Nanobody mutations against a plasmid stabilization protein

The surface this nanobody covered on its target, a plasmid stabilization protein, was built from helices near both ends of the chain, a helix in the middle, and the strands and loops between them. It mixed charged side chains with aromatic and aliphatic ones. Every structure and binding outcome described here was predicted by computer, and none was measured.

Target sequence: MTIPCQVKFIDDELEKAFNSLSDEDPVKKAIIRAIQNIREDYQAGEYIPKNKIPKAYLKKYGINNVRVYDLPSAWRLMYTITGSSEIGIISVILDWMNHKDYEKLFGF

Starting nanobody: EVQLVESGGGQVETGGSLRLSCQASGSTSSISWMAWFRQRPGKEREFVATIYWYDGSTTYGSSVKGRFTISRDNAKSTVYLQMNSLKPEDTAVYYCYARRILSSSWGQGTQVTVSS

Modelled complex:
Amino acid sequence: MTIPCQVKFIDDELEKAFNSLSDEDPVKKAIIRAIQNIREDYQAGEYIPKNKIPKAYLKKYGINNVRVYDLPSAWRLMYTITGSSEIGIISVILDWMNHKDYEKLFGF
Amino acid sequence: EVQLVESGGGQVETGGSLRLSCQASGSTSSISWMAWFRQRPGKEREFVATIYWYDGSTTYGSSVKGRFTISRDNAKSTVYLQMNSLKPEDTAVYYCYARRILSSSWGQGTQVTVSS
């Protein structure tokens, strides 16, 4: 069962970084496709176990859930789910990075 | 926290080059990427270039791709922006930026002025 959602970026800096990439950039193209898939179903990315969520996510933004969408060339797109059935579900893009940065920062 | 100190700004003629530096200090182990942003007169702050902390991958804004190069000193927490083929449109305050997991840290900015 697919559950559509809105997709937003966590802050202006991340959104500006995304928007300013060249349209020919493979990472930009991959993120555009990932956002389309997530918009159609917020469950498109895989859930991260709670004990692997960096504690700073919880402390600063109240983020207690993270999903990871695998991108080509070992990149990862991280997002969190917020909202409700009454106001709509929102997937909030947290960051994207290559697997080396991801493993270091998330402790895998 | 992360403190960022920029240097290397100044005045240069059209077609010239400048190299900006940004020294990061403090809690640098949580940095995911560092970047340069700029604010041109009367414009909003805009993205220039990114370097990812561990794998060293770079991305560039379309207006600077091919002219600017972001790089990093592996032994130090220092990021550089080599700016070549400068144009009057590149006149701006350039800000160093560090993306930590969940937060942003900004430098104070350094002025770059490109004269005709």
């Amino acid at each position: 069962m697919t559950i559509p959602c809105q997709v937003k970026f966590i802050d202006d800096e991340l959104e500006k970084a995304f928007n300013s990439l060249s349209d020919e950039d493979p990472v930009k193209k991959a993120i555009i496709r990932a956002i389309q898939n997530i918009r159609e179903d917020y469950q498109a990315g895989e859930y991260i176990p709670k004990n692997k969520i960096p504690k700073a996510y919880l402390k600063k933004y109240g983020i207690n859930n993270v999903r990871v969408y695998d991108l080509p060339s070992a990149w990862r797109l991280m997002y969190t789910i917020t909202g409700s059935s009454e106001i709509g579900i929102i997937s909030v893009i947290l960051d994207w990075m290559n697997h080396k940065d991801y493993e270091k920062l998330f402790g895998f | 926290e992360v403190q960022l100190v920029e240097s290397g700004g100044g005045q240069v003629e059209t077609g010239g080059s400048l190299r900006l530096s940004c020294q990061a200090s403090g809690s640098t182990s949580s940095i995911s990427w560092m970047a340069w942003f700029r604010q041109r007169p009367g414009k909003e702050r805009e993205f220039v270039a990114t370097i990812y902390w561990y794998d060293g991958s770079t991305t560039y804004g379309s207006s600077v791709k091919g002219r600017f190069t972001i790089s990093r000193d592996n032994a130090k927490s220092t990021v550089y922006l080599q700016m070549n083929s400068l144009k009057p449109e590149d006149t701006a305050v350039y800000y160093c930026y560090a993306r930590r997991i969940l937060s942003s840290s900004w430098g104070q900015g350094t002025q770059v002025t490109v004269s005709s």

Numbering runs sequentially along each chain and follows no antibody scheme. All mutations were in the binder, and each mutant was compared with the template, meaning the best design up to that point.

1. The first mutant combined p.Tyr52Trp, p.Tyr54Asp and p.Asp55Lys in CDR2. Binder Tyr52 had packed against target Trp75, Trp96 and Met97 and hydrogen-bonded to Trp96. Tyr54 had touched target Asp101, Lys104 and Leu105, and Asp55 target Asn98, Lys100 and Asp101. The mutant ranked far worse, with no reliable binding arrangement. Changing size or charge at three neighboring contacts was probably too disruptive.

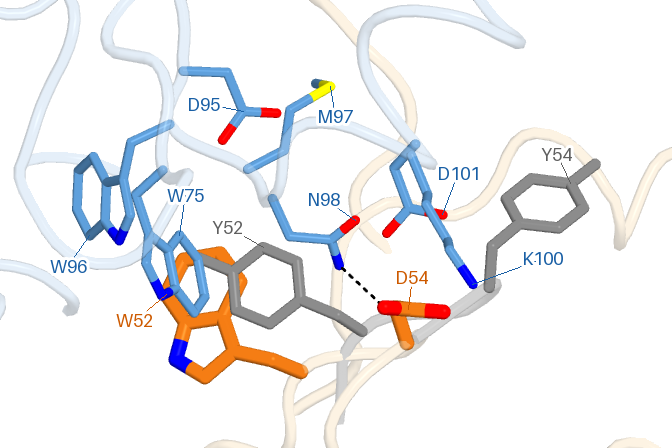
The p.Tyr52Trp and p.Tyr54Asp sites near target Trp75, Trp96 and Asp101, with old side chains in gray, new ones in orange and target residues in blue. The close-ups each come from a single predicted structure, whose polar contacts are dashed; the text counts only contacts that most of the models share.

2. Next came p.Ser29Thr, at a CDR1 position without lasting target contact, together with p.Tyr52Phe and p.Tyr54Gln at the same two CDR2 tyrosines. These were predicted to impair binding severely, and the complex could not be modelled with confidence. Removing one tyrosine's hydroxyl and the other's ring may both have mattered.

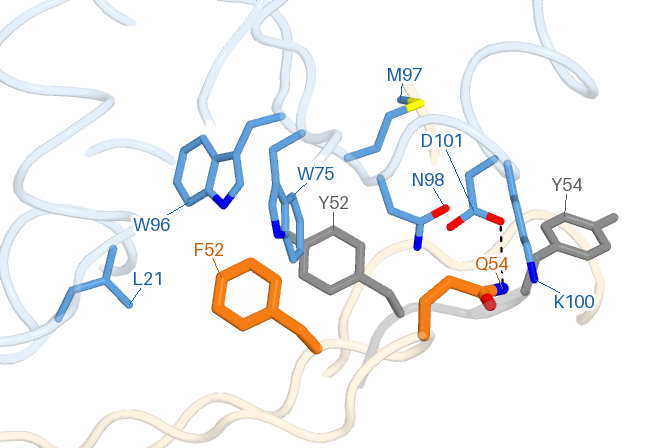
The p.Tyr52Phe and p.Tyr54Gln sites with target Trp75, Trp96, Met97 and Asp101.

3. This mutant carried p.Trp53His, p.Ser57Tyr and p.Thr59Val, all in CDR2. Trp53 had grazed target Asp101, Ser57 had rested on target Trp75, and Thr59 on target Leu21. It was much less likely to bind, by the model, and found no convincing placement. Tyrosine may have crowded the target tryptophan, though the other mutations could equally have been responsible.

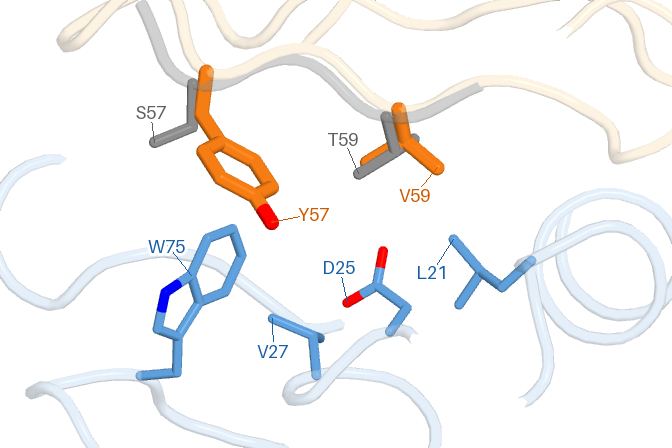
The p.Ser57Tyr and p.Thr59Val sites beside target Leu21 and Trp75.

4. In CDR3, p.Arg99Tyr replaced an arginine that formed a salt bridge with target Asp11, and p.Ser104Ala a serine that only brushed target Asp11 and Glu13. The pair ranked far worse and gave no trustworthy complex. Losing a positive charge beside this acidic patch seemed the likelier cause.

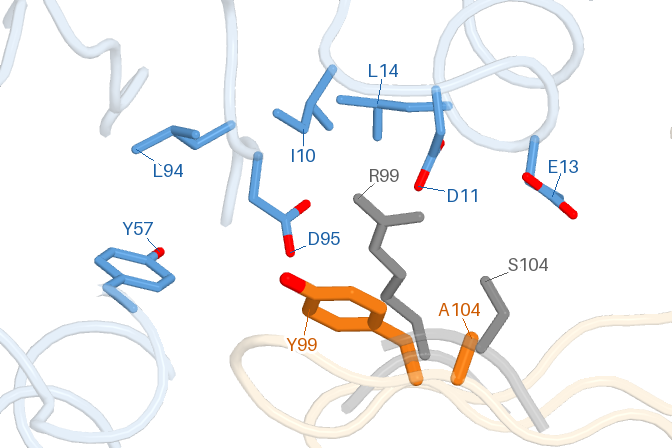
The p.Arg99Tyr and p.Ser104Ala mutant laid onto the template's pose, near target Asp11, Glu13 and Asp95.

5. Here p.Ser29Thr, away from any steady contact, accompanied p.Leu102Thr in CDR3. Leu102 had packed against target Tyr57 and Tyr61, with a backbone hydrogen bond to the latter. Predicted binding was far weaker, and the binder's position was uncertain. A short, polar threonine presumably covered those aromatic rings poorly.

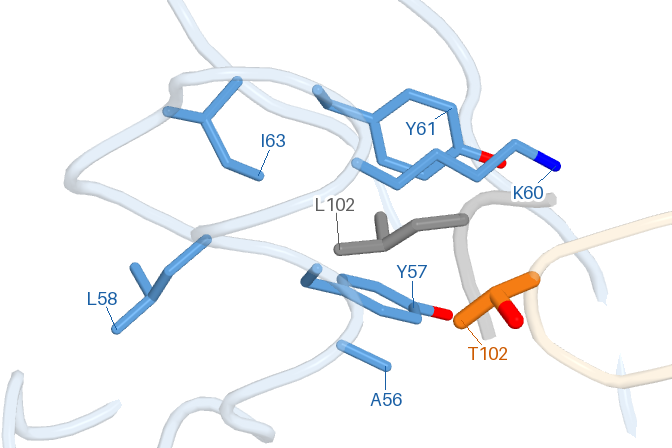
The p.Leu102Thr site near target Tyr57, Tyr61 and Ile63.

6. The mutations p.Ser32Lys, p.Asp55Glu and p.Ser104Arg lengthened one side chain in each CDR. Ser32 had hydrogen-bonded to target Asp95, Asp55 had lain against target Asn98 and Lys100 near Asp101, and Ser104 had skimmed target Asp11 and Glu13. The mutant ranked far below the template. With no dependable structure, the contacts could not show which mutation was responsible.

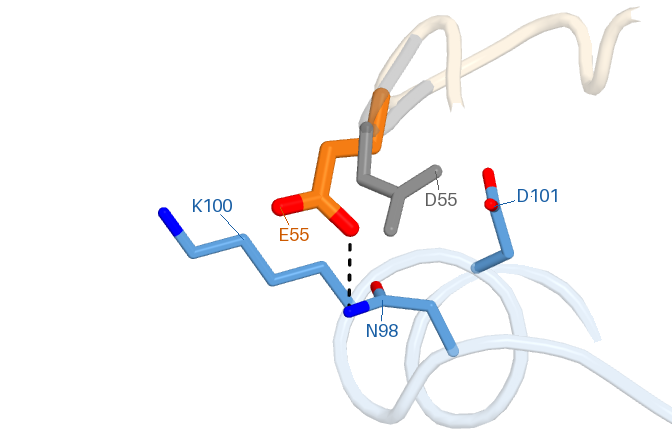
The p.Asp55Glu site with target Asn98, Lys100 and Asp101.

7. The next pair was p.Ser32Thr and p.Ile101Leu. Ser32 had its hydrogen bond to target Asp95, while Ile101 in CDR3 had touched target Pro54, Tyr57 and Leu105. This mutant was predicted to bind more tightly and became the template. Thr32 traded the hydrogen bond for packing on target Leu105, and Leu101 kept target Tyr57 and Leu105. The backbone hydrogen bond to target Tyr61 passed from binder Leu102 to Ser103, and binder Tyr54 left target Leu105. Together the mutations may have seated the loops better on this hydrophobic patch.

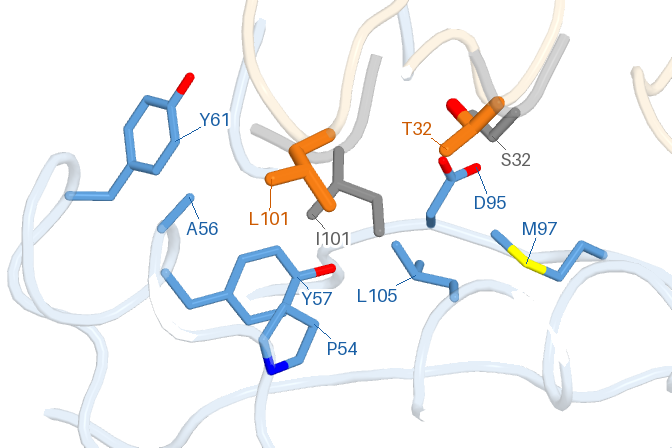
The p.Ile101Leu and p.Ser32Thr sites with target Pro54, Tyr57, Asp95 and Leu105.

8. With p.Tyr52Trp and p.Ser57Trp, tryptophans replaced two residues that had both leaned on target Trp75, Tyr52 also engaging target Trp96 and Met97. The result ranked far worse, without a credible bound arrangement. Two large rings were probably more than this site could accommodate.

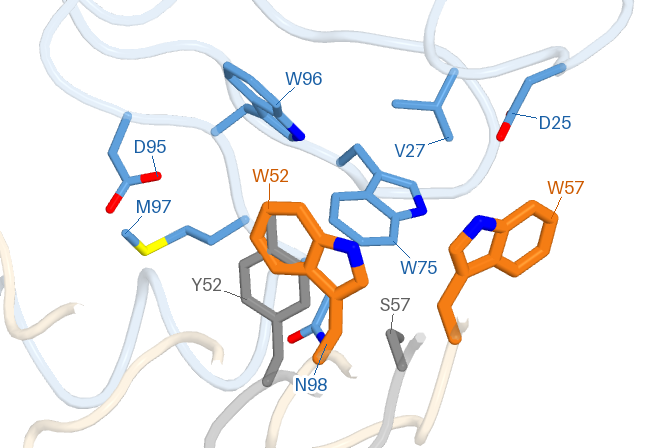
The p.Tyr52Trp and p.Ser57Trp sites around target Trp75, Trp96 and Met97.

9. In this mutant p.Tyr52Phe removed the hydroxyl from the tyrosine bonded to target Trp96, and p.Ser104Phe replaced a serine in faint contact with target Glu13. The mutations were predicted to impair binding greatly, leaving no well-defined complex. Lost hydrogen bonding and a hydrophobic ring beside an acidic residue were both plausible causes.

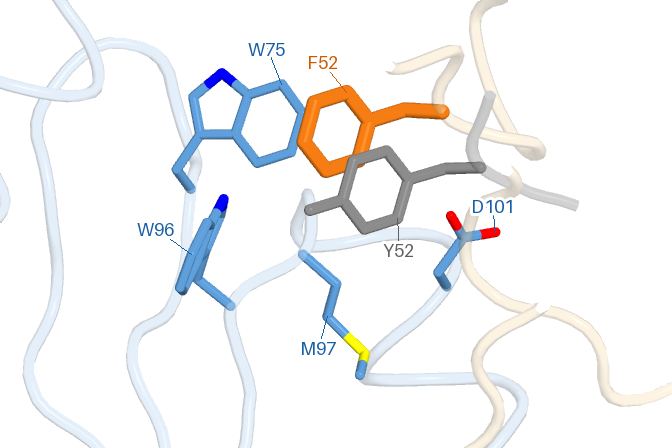
The p.Tyr52Phe site with target Trp75, Trp96 and Met97.

10. Then p.Asp55Gln was paired with p.Leu102His. Asp55 had contacted target Asn98, Lys100 and Asp101, and in this template Leu102 sat against target Ile10, Tyr61 and Leu94. The mutant was far less likely to bind, by the model. Gln55 kept only target Asn98, His102 lay against target Ala56 and Lys60 instead, and binder Arg45 lost its backbone hydrogen bond to target Lys16. Histidine apparently did not suit leucine's hydrophobic site, and removing the like charge near target Asp101 did not compensate.

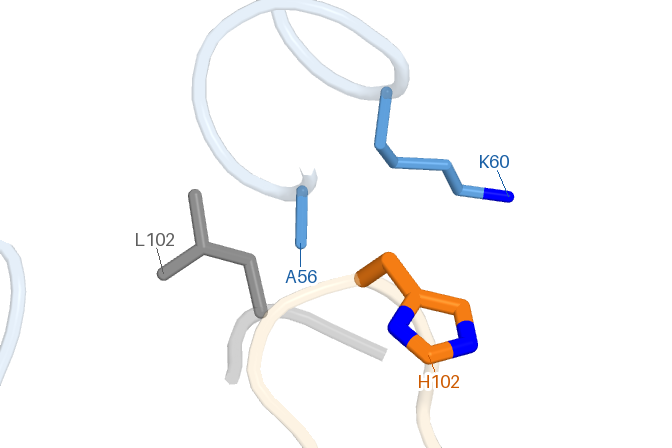
The p.Leu102His site near target Ala56 and Lys60, with the old binder laid onto the new pose.

11. This mutant brought together p.Ser57Asp, p.Tyr97Leu and p.Ser104Arg. Ser57 had rested on target Trp75, while in CDR3 Tyr97 had packed on target Glu13 and Ser104 had hardly reached it. The mutant ranked better, and all three mutations were carried forward. Asp57 added a hydrogen bond to target Asn98, Leu97 stayed on target Glu13, and Arg104 packed against target Asp11 and Glu13, forming a salt bridge with the latter. Binder Arg99 gained a hydrogen bond to the backbone of target Leu94, although Thr32 left target Leu105. Better charge pairing probably contributed, which suggested that Arg104 had not been the main problem in mutant 6.

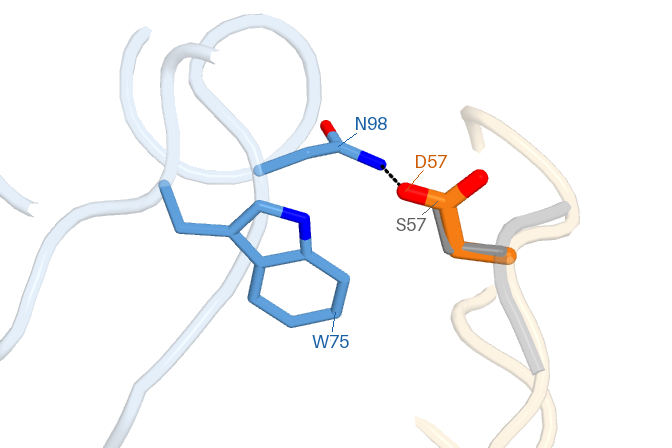
The p.Ser57Asp site with target Trp75 and Asn98.

12. Two conservative mutations followed, p.Tyr52Phe and p.Arg104Lys, at the residues hydrogen-bonded to target Trp96 and salt-bridged to target Glu13, respectively. The mutant was predicted to bind more weakly. Phe52 preserved the packing on target Trp75, Trp96 and Met97 but made no hydrogen bonds, whereas Lys104 paired with both target Asp11 and Glu13. The missing hydroxyl was therefore the stronger suspect.

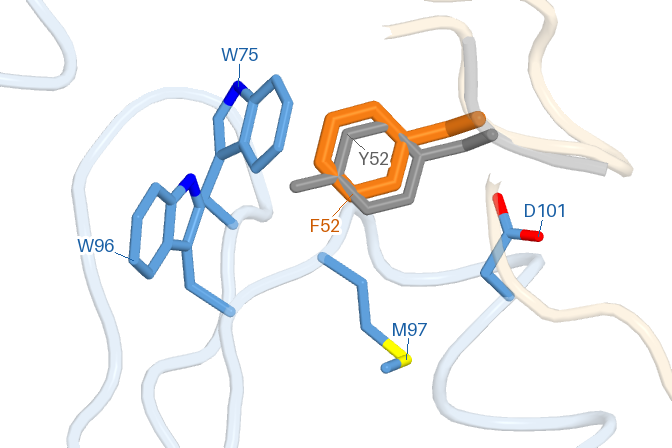
The p.Tyr52Phe site among target Trp75, Trp96, Met97 and Asp101.

13. Lysines were introduced by p.Thr59Lys and p.Arg100Lys. Thr59 had by now only a glancing contact with target Leu21, and Arg100 in CDR3 had sat near the like charge of target Lys60. The mutant ranked about level with the template, which was retained. Lys59 packed on target Leu21, Asp25, Val27 and Trp75 and formed a salt bridge with Asp25, while Lys100 grazed target Tyr61. Binder Arg104 gained a salt bridge to target Asp11, but Tyr52 lost its packing on target Trp96 and Leu101 on target Leu105. Gains and losses may have cancelled.

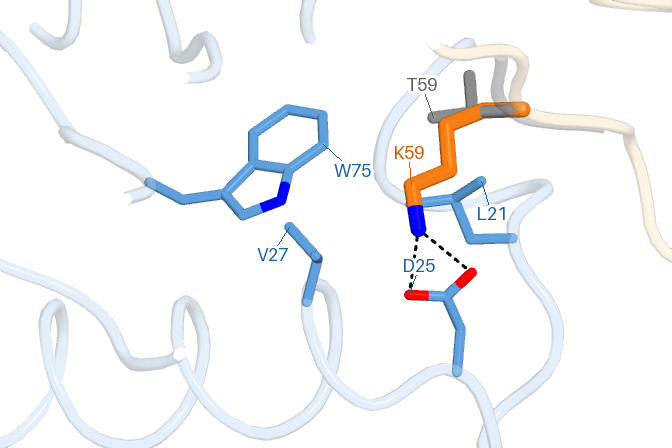
The p.Thr59Lys site with target Leu21, Asp25, Val27 and Trp75.

14. The adjacent CDR3 mutations p.Ser103Asn and p.Arg104Lys came next. Ser103 had bonded through its backbone to target Tyr61, and Arg104 had touched target Asp11 and Glu13, with a salt bridge to Glu13. They were predicted to improve binding, and this mutant became the template. Asn103 kept the backbone bond, Lys104 formed salt bridges with both acids, and binder Leu102 gained packing on target Tyr57. Lysine may have fitted between the carboxylates better, although its effect was not separated from the asparagine's.

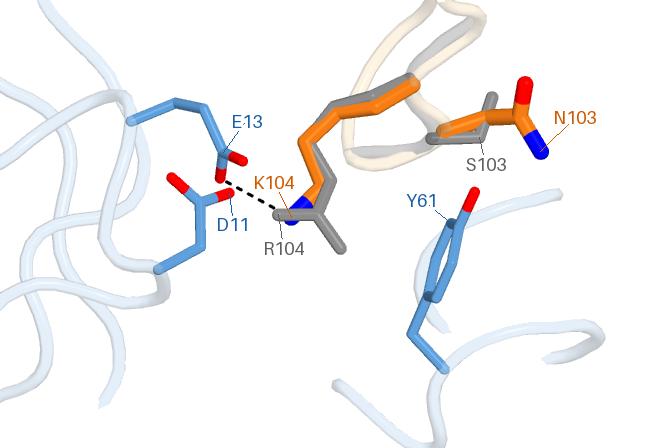
The p.Arg104Lys and p.Ser103Asn sites with target Asp11, Glu13 and Tyr61.

15. With p.Trp33Thr and p.Asp57Leu, the mutated residues were a CDR1 tryptophan hydrogen-bonded to target Asp95 and an aspartate lying on target Trp75. Predicted binding was essentially unchanged, so the template stayed. Thr33 made no lasting contact, and Leu57 packed on target Trp75 and Asn98. Binder Arg99 lost its links to target Leu94 and Asp95, and Asp55 its packing on target Asn98. Either these contacts were worth little or the leucine made up for them.

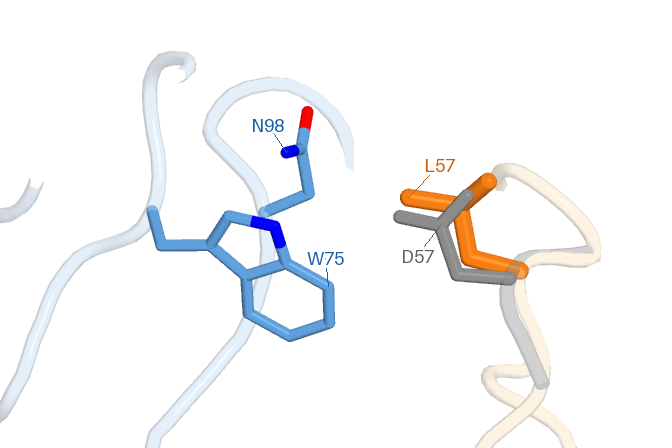
The p.Asp57Leu site beside target Trp75 and Asn98.

16. This mutant contained p.Tyr54Arg and p.Leu102Phe. Tyr54 had packed on target Asp101 and Lys104, and Leu102 on target Ile10, Tyr57, Tyr61 and Leu94. It ranked far worse. Arg54 kept the old contacts but brought a positive charge close to target Lys104. Phe102 touched target Tyr61, Ile63 and Leu94, giving up Ile10 and Tyr57, while binder Ser62 and Leu101 lost target Ser22 and Ala56, respectively. Repulsion and a poorer hydrophobic fit could both have contributed.

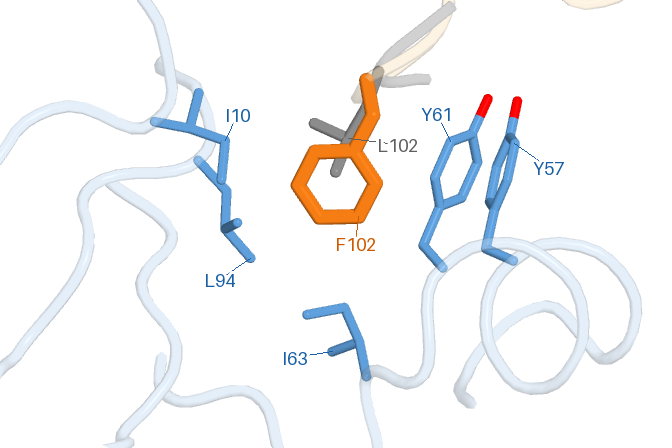
The p.Leu102Phe site with target Ile10, Tyr57, Tyr61, Ile63 and Leu94.

17. The mutations p.Tyr52Met and p.Leu101Trp replaced the tyrosine on target Trp75, Trp96 and Met97 and the leucine on target Pro54, Ala56, Tyr57 and Leu105. By the model, binding became far less likely, and no reliable complex emerged. Methionine lacked tyrosine's ring and hydroxyl, and tryptophan may have been too large for the leucine's site.

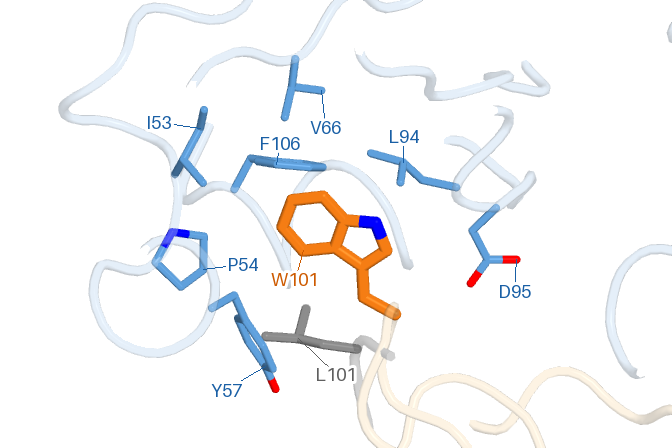
The p.Leu101Trp site near target Pro54, Tyr57 and Leu94.

18. Here p.Tyr54Trp was combined with p.Leu97Ser and p.Asn103Ile. Tyr54 had lain on target Asp101 and Lys104, Leu97 on target Glu13, and Asn103 had bonded through its backbone to target Tyr61. The mutant was predicted to bind far more weakly and could not be placed with confidence. Added bulk, lost packing or an altered CDR3 shape might each have explained this.

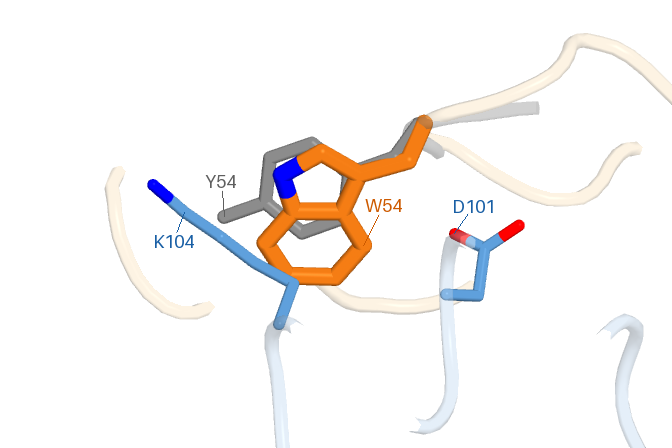
The p.Tyr54Trp site near target Asp101 and Lys104, with the mutant laid onto the template's pose.

Mutant 14 was the best design overall, ranking far better than the start, with a confidently predicted interface. Relative to the starting nanobody it carried p.Ser32Thr, p.Ser57Asp, p.Tyr97Leu, p.Ile101Leu, p.Ser103Asn and p.Ser104Lys.

Final nanobody: EVQLVESGGGQVETGGSLRLSCQASGSTSSITWMAWFRQRPGKEREFVATIYWYDGDTTYGSSVKGRFTISRDNAKSTVYLQMNSLKPEDTAVYYCLARRLLNKSWGQGTQVTVSS

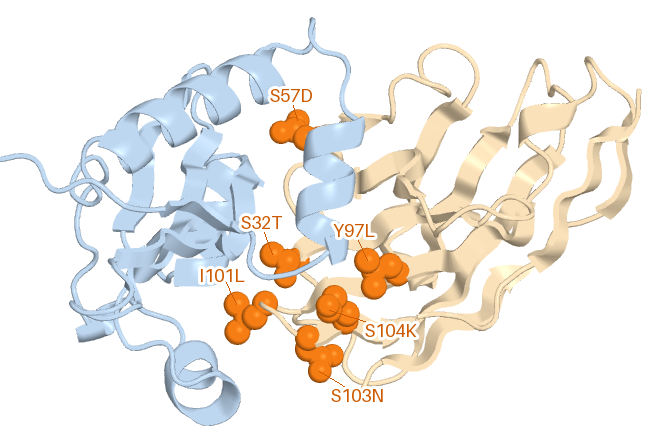
The whole final complex, with the target in pale blue, the binder in pale orange and side chains that differ from the start as orange spheres.

Since mutations always came in groups, preferences at single positions remain inferences. In CDR2, the predictions favored Tyr52, with a ring for target Trp75, Trp96 and Met97 and a hydroxyl for bonding to Trp96. They also favored keeping binder Tyr54 and Asp55 against the target's C-terminal helix, despite the like charge of target Asp101. Every mutant that altered any of these three positions ranked worse.

In CDR3, the predictions favored leucines at binder positions 101 and 102 for the hydrophobic surface around target Tyr57, Tyr61, Leu94 and Leu105, followed by a backbone hydrogen bond to target Tyr61. Positive side chains suited the acidic residues, with binder Arg99 reaching target Asp11 and Asp95, and binder Lys104 reaching target Asp11 and Glu13. Framework residues Phe37, Glu44, Arg45, Phe47, Ser62 and Trp106, never mutated, covered the target from Glu13 to Ser22.

Binder positions 33, 59 and 100 appeared more tolerant, and position 57 accepted serine, aspartate or leucine. The predictions argued against large aromatics at binder positions 57, 101 and 102, polar replacements for Leu102, and removing the charge of Arg99 or the hydroxyl of Tyr52.